# Nanobody mutants at the interface with a PadR family transcriptional regulator

The target is a PadR family transcriptional regulator from Stappiaceae, possibly a single domain of it.

Target sequence: MKDGVASSDSIQVQLKKGALELCVLAMLSRKESYAYEISSALAEAVGIGESTIYPLMRRMQKEGLVKSRLVESSNGPSRKYYTLTHAGRQRLEQQTRDWRAFMTSVNHILGDSR

Starting nanobody, numbered sequentially along the chain: EVQLVESGGGLVQAGDSLRLSCTASGRTRSILAVAWFRQAPGKEREFVSVIDVVDGDTDYADSVRGRFSISADSAKNTVYLQMNSLKPEDTAVYYCAVSREFDYDTVPDPEEYDHWGQGTQVTVSS

Predicted structure:
Amino acid sequence: MKDGVASSDSIQVQLKKGALELCVLAMLSRKESYAYEISSALAEAVGIGESTIYPLMRRMQKEGLVKSRLVESSNGPSRKYYTLTHAGRQRLEQQTRDWRAFMTSVNHILGDSR
Amino acid sequence: EVQLVESGGGLVQAGDSLRLSCTASGRTRSILAVAWFRQAPGKEREFVSVIDVVDGDTDYADSVRGRFSISADSAKNTVYLQMNSLKPEDTAVYYCAVSREFDYDTVPDPEEYDHWGQGTQVTVSS
């Protein structure tokens, strides 16, 4: 039972990570953002923190899904600002369709008759 | 305005090492990407390496991967290119360039860089 709690936490993290790229793509499609803004929104919505979001952003940039620009601040250090690339928008469309199809299938199996 | 000064070039023998420096001054607060390019006589300028000076991410041209290493010292506003196992084919003028943007698809493209140094000559004899 004690090990099940630790195992359950790990599984919950894995499930959240499976949708996390999609969430970031969706947020950036609506508004270009600093990494801190993305991290804050996802911490609020799904409980995923900076330690996961910053490496994800770097990976997404290496995959060509986002690009970054350094923006000066008058009262602090400059910060990275992210936007979607064309490839990022295409990935968003593909992943949105796949996610919705998957969720429909899962809900059917779980017995949601609606 | 940004000023870039390269240094560390010279004449060496094949197999030797050199370390190039690129020091930035002026309006440096928006510099995100610092890249090295090189131009051999009669050839077009080619990408060598790039670093994201905020996150430390790097990339290299295939011709130098494993032999060259790029690094940054933000306290000195300086980026280094450590060049090991030098070959005569590495002979070129080496330029540093900076951009406020970082996009892995476009960092090899010289037209994506706003400011350039004057270059430093590296000559590798056989």

All structures and binding effects are computed estimates, untested by experiment.

## Contacts of the three CDR loops

The first mutant takes the starting nanobody as its parent and changes aspartate 52 to glutamine and aspartate 103 to arginine. Asp52 in CDR2 forms a salt bridge with target Lys80, and Asp103 in CDR3 rests against target Lys67. Should both mutations be adopted, the target is predicted to be held far more weakly. No reliable complex emerges. Removing negative charge and adding positive charge beside lysines is a plausible cause.

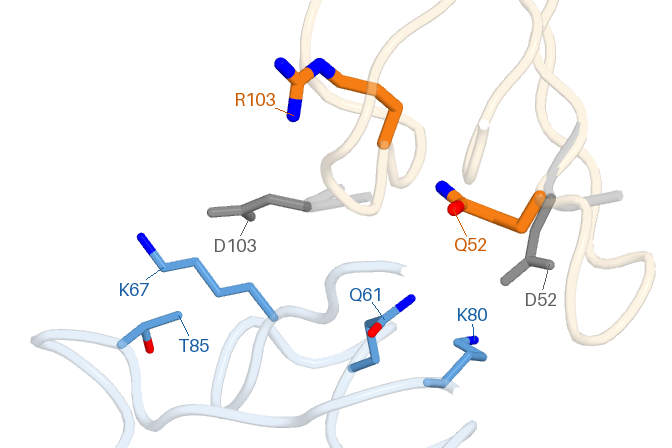
Aspartate 52 to glutamine and aspartate 103 to arginine, overlaid on the parent's pose near target Gln61, Lys67 and Lys80, with old side chains gray, new ones orange and target residues blue. The close-ups each come from a single predicted structure, whose polar contacts are dashed; the text follows the consensus of the predictions, so the two can differ.

Arginine 29 to leucine is paired with aspartate 52 to serine. Arg29 in CDR1 lies against target Glu72 and hydrogen-bonds along the loop at Ser73, Gly76 and Ser78, while Asp52 bridges to target Lys80. Predicted binding with this pair worsens sharply. The binding mode becomes uncertain, perhaps because both loops lose polar anchors.

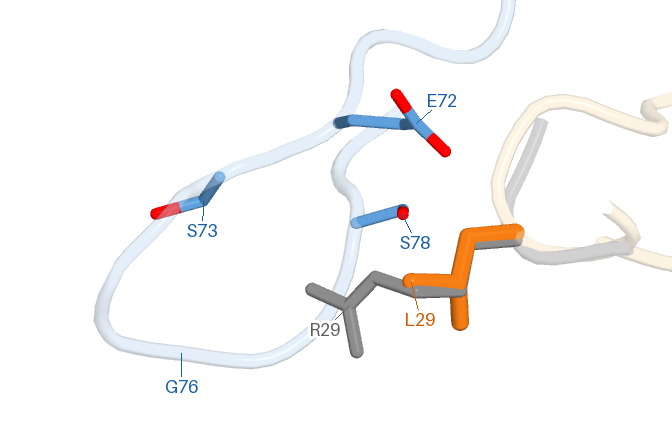
Arginine 29 to leucine, overlaid on the parent's pose near target Glu72, Ser73, Gly76 and Ser78.

## CDR3 and neighboring contacts

Glutamate 101 to aspartate accompanies phenylalanine 102 to tyrosine. Glu101 touches target Arg69, and Phe102 makes a backbone-to-backbone hydrogen bond with target Ser68. Against the parent, this mutant is predicted to bind better, and it becomes the new parent. Asp101 forms a salt bridge with Arg69, while Tyr102 keeps the backbone bond and reaches target Gln61. Binder Tyr104 leaves Gln61, binder Asp52 gains a hydrogen bond to it, and the backbone of binder Thr58 bonds to target Lys62. Either mutation could account for the gain.

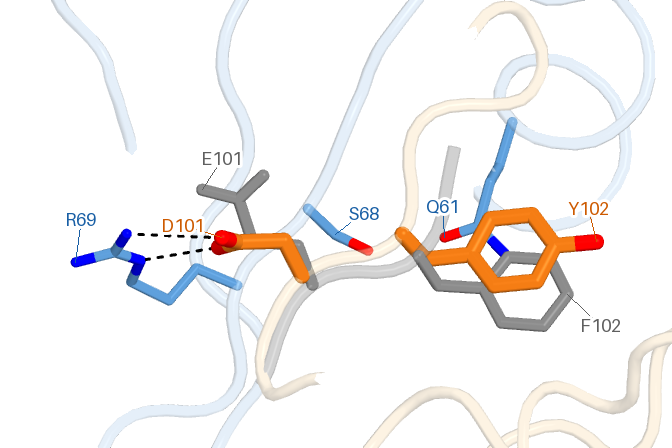
Glutamate 101 to aspartate and phenylalanine 102 to tyrosine, with target Gln61, Ser68 and Arg69.

The next mutation is arginine 100 to threonine. Arg100 lies against target Arg69 despite their like charges, and its backbone bonds to that of target Leu70. Should threonine be adopted, the modeled hold on the target will be much weaker. No dependable pose is found, suggesting that the long side chain's packing matters more than its repulsion.

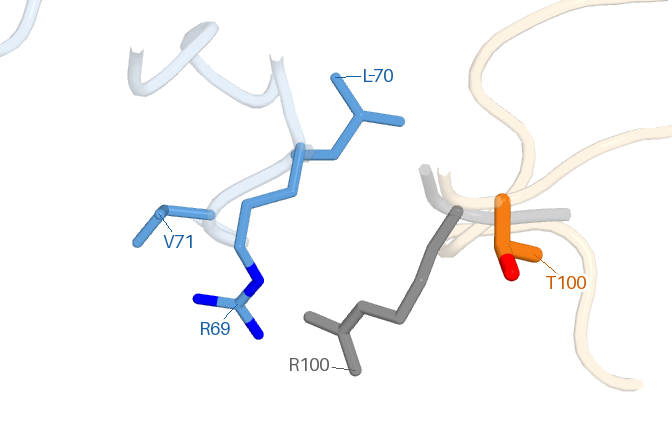
Arginine 100 to threonine, with target Arg69, Leu70 and Val71.

Arginine 29 to lysine is combined with tyrosine 104 to lysine. In this parent, Arg29 contacts target Glu72 and Ser78, and Tyr104 contacts target Lys62 and Gly64. Binding with these lysines is predicted to worsen greatly. The nanobody cannot be placed with confidence. Lysine lacks arginine's broad guanidinium group, and at position 104 it may be repelled by target Lys62.

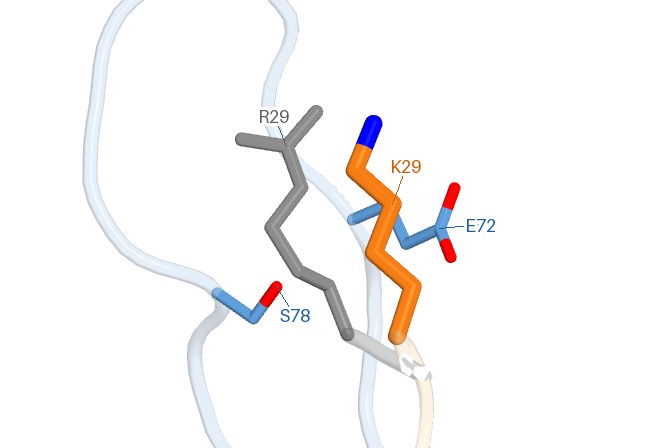
Arginine 29 to lysine, with target Glu72 and Ser78.

Aspartate 105 to asparagine alters a CDR3 residue with no stable target contact. Relative to the parent, predicted binding is better, and the mutation is carried forward. Asn105 hydrogen-bonds to the backbone of target Gly64, probably because an amide can donate a hydrogen where a carboxylate cannot. Binder Asp101 also settles against target Lys67 and Arg69, although binder Asp55 loses some packing on target Lys80.

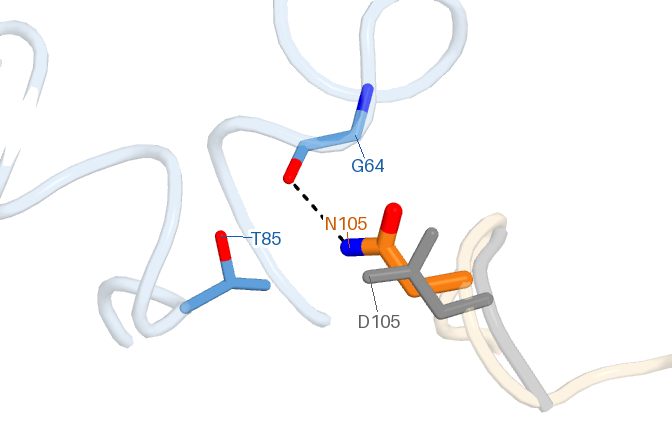
Aspartate 105 to asparagine, with target Gly64 and Thr85.

Tyrosine 104 to histidine replaces a ring that now rests on target Gly64. Should histidine be adopted, the target is expected to be held about equally tightly, so the parent stays. His104 only grazes target Gln61, Lys62 and Gly64, which suggests that the tyrosine's packing contributes little.

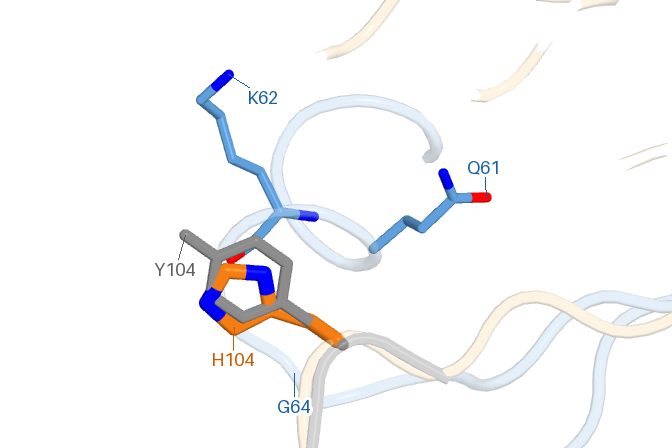
Tyrosine 104 to histidine, with target Gln61, Lys62 and Gly64.

Asparagine 105 to threonine changes the residue bonded to the backbone of target Gly64. Computed binding with threonine worsens markedly. Thr105 makes no lasting contact, and binder Asp101 loses its packing on target Lys67. The shorter, branched side chain probably cannot reach the backbone as the amide does.

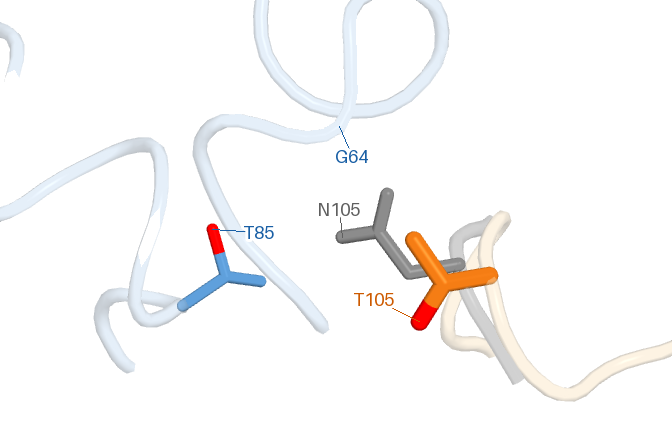
Asparagine 105 to threonine, with target Gly64 and Thr85.

Arginine 100 to threonine is tested again, now in the Asn105 parent, where Arg100 still contacts target Arg69 and Leu70. Compared with that parent, the mutant is predicted to bind far worse. Thr100 scarcely meets either residue, and the salt bridge of binder Asp101 shifts from target Arg69 to Lys67. Arg100 therefore seems to keep CDR3 aligned along the target strand.

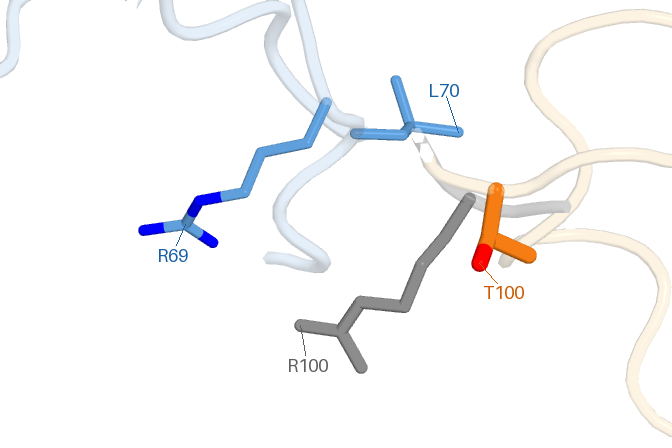
Arginine 100 to threonine, with target Arg69 and Leu70.

Aspartate 57 to glutamate is paired with asparagine 105 to phenylalanine. Asp57 in CDR2 forms a salt bridge with Arg58 on a target helix, and Asn105 bonds to target Gly64. Should both be adopted, the predicted grip on the target will be far weaker. No convincing complex results. Phenylalanine cannot replace the amide's hydrogen bond, though the longer acid may also contribute.

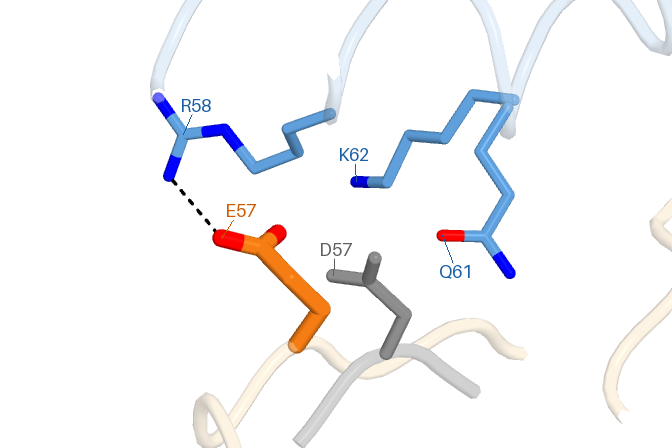
Aspartate 57 to glutamate, with target Arg58, Gln61 and Lys62.

## The strand surface around target Leu70 and Lys80

Leucine 32 to phenylalanine comes with aspartate 103 to glycine. Leu32 in CDR1 nestles against target Ser68, Arg69, Leu70 and Lys80, and Asp103 against target Lys67. Binding with this combination is expected to worsen severely. The pose is unresolved: the ring may crowd the strands, or glycine may loosen CDR3.

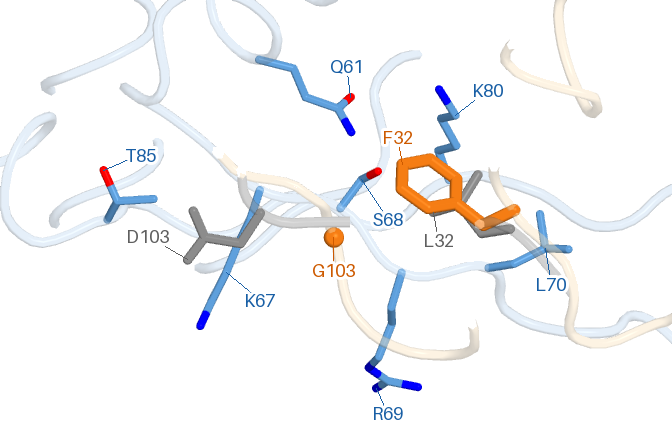
Leucine 32 to phenylalanine and aspartate 103 to glycine, with target Lys67, Ser68, Arg69, Leu70 and Lys80.

Leucine 32 to tryptophan is combined with tyrosine 102 to serine. Leu32 occupies the same strand surface, while Tyr102 contacts target Gln61 and Ser68. Set against the parent, the mutant is much worse in predicted binding. Again no trustworthy pose appears. Excess bulk at position 32 would fit both aromatic substitutions, but losing the Tyr102 ring could suffice here.

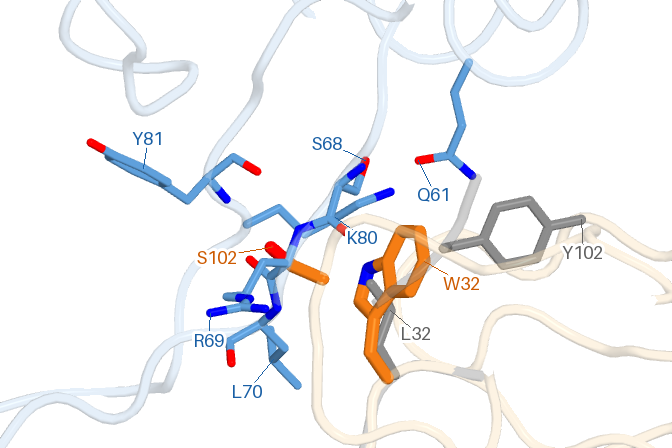
Leucine 32 to tryptophan and tyrosine 102 to serine, overlaid on the parent's pose near target Gln61, Ser68, Leu70 and Lys80.

Aspartate 52 to proline accompanies aspartate 57 to phenylalanine. Asp52 engages target Gln61 and Lys80, and Asp57 pairs with target Arg58. Should these mutations be adopted, the target is predicted to be held much more weakly. The modeled interface is unreliable, plausibly because CDR2 loses acids facing basic residues, and proline may also distort its backbone.

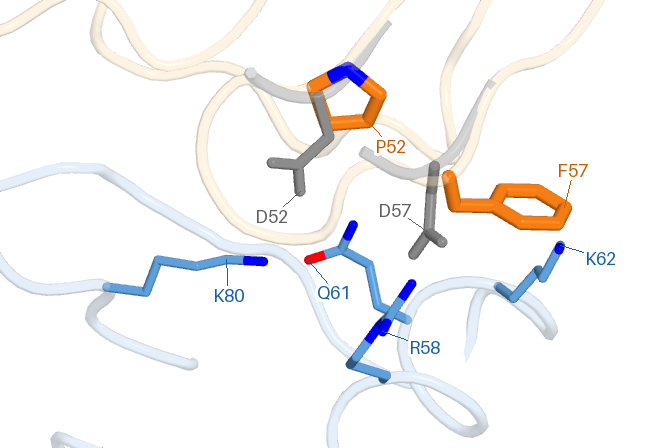
Aspartate 52 to proline and aspartate 57 to phenylalanine, overlaid on the parent's pose near target Arg58, Gln61, Lys62 and Lys80.

## Side chains along CDR3 and CDR2

Tyrosine 104 to histidine returns together with proline 108 to serine. Tyr104 rests on target Gly64, whereas Pro108 has no persistent target contact. Predicted binding with the pair improves, and this mutant becomes the parent. His104 again only brushes the target, and Ser108 forms no steady contact, so the contacts do not explain the gain. Since histidine alone was neutral, serine may act through the conformation of CDR3, alone or together with histidine.

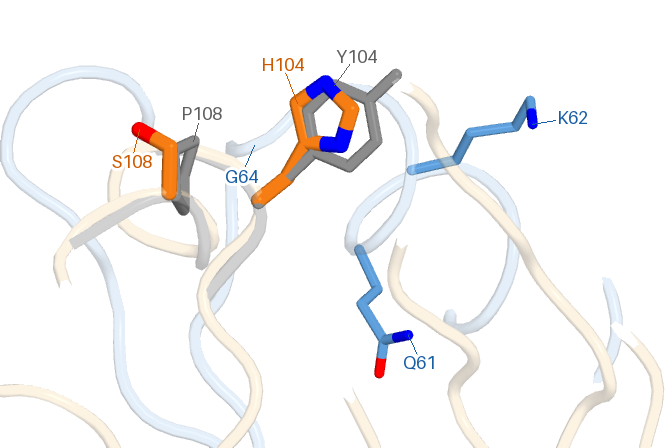
Tyrosine 104 to histidine and proline 108 to serine, with target Gln61, Lys62 and Gly64.

Aspartate 101 to glutamate restores the original residue. Asp101 lies against target Lys67 and forms a salt bridge with target Arg69. Versus the parent, predicted binding is roughly equivalent, and aspartate is retained. Glu101 keeps only packing on Arg69, while binder His104 gains contact with target Lys62. The salt bridge thus appears dispensable, hinting that Tyr102 drove the earlier joint gain.

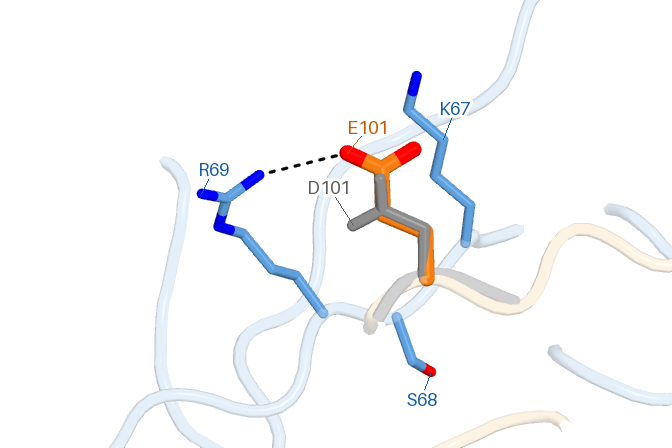
Aspartate 101 to glutamate, with target Lys67, Ser68 and Arg69.

Valine 54 to alanine is paired with aspartate 103 to asparagine. Val54 in CDR2 contacts target Leu70 and Lys80, and Asp103 contacts target Lys67. Should both be adopted, the modeled hold on the target will be weaker. Ala54 touches Lys80 but no longer Leu70, and Asn103 stays against Lys67. Lost hydrophobic contact, lost charge or both may be responsible.

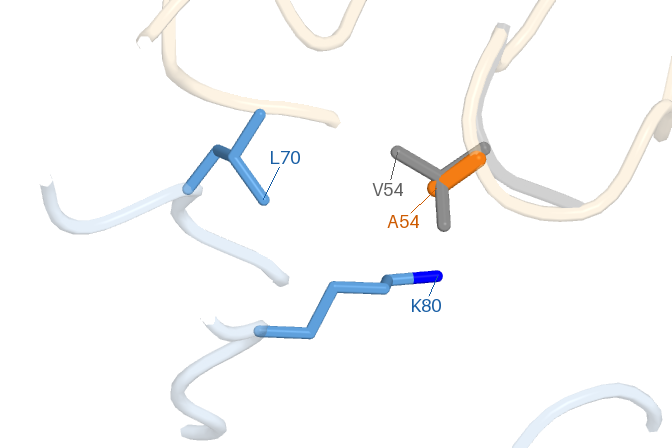
Valine 54 to alanine, with target Leu70 and Lys80.

## The interface as a whole

The best design carries glutamate 101 to aspartate, phenylalanine 102 to tyrosine, tyrosine 104 to histidine, aspartate 105 to asparagine and proline 108 to serine. It is predicted to bind far better than the starting nanobody, through a confidently modeled interface.

Final sequence: EVQLVESGGGLVQAGDSLRLSCTASGRTRSILAVAWFRQAPGKEREFVSVIDVVDGDTDYADSVRGRFSISADSAKNTVYLQMNSLKPEDTAVYYCAVSRDYDHNTVSDPEEYDHWGQGTQVTVSS

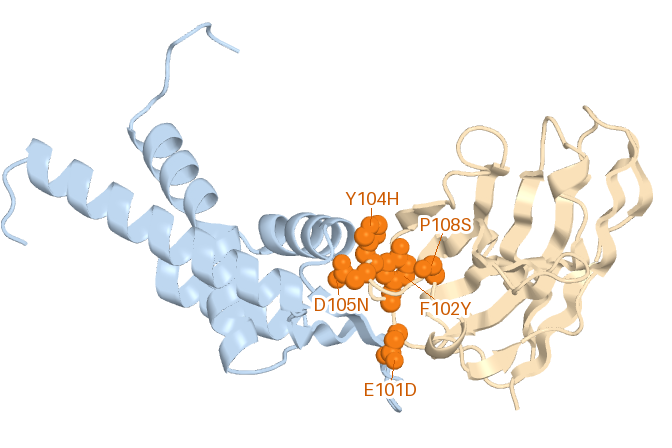
The final complex, with the target pale blue, the binder pale orange and side chains that differ from the start as orange spheres.

The predictions favor a CDR3 whose backbone pairs with target Ser68 and Leu70. Within it, they favor Arg100 despite the nearby like charge, either acid at 101, tyrosine at 102 and an asparagine amide at 105 for the backbone of target Gly64. His104 with Ser108 is also favored, for reasons that remain unclear.

Elsewhere, the modeled interface rests on binder Asp52 and Asp55 facing target Lys80, Asp103 beside target Lys67, Arg27 and Arg29 near target Glu72, and the aliphatic Leu32 and Val54 against target Leu70. The predictions argue clearly against threonine at binder positions 100 and 105. They also disfavor removing acids opposite the target's basic residues, replacing Arg29, enlarging Leu32 or shrinking Val54, although that evidence comes only from double mutants.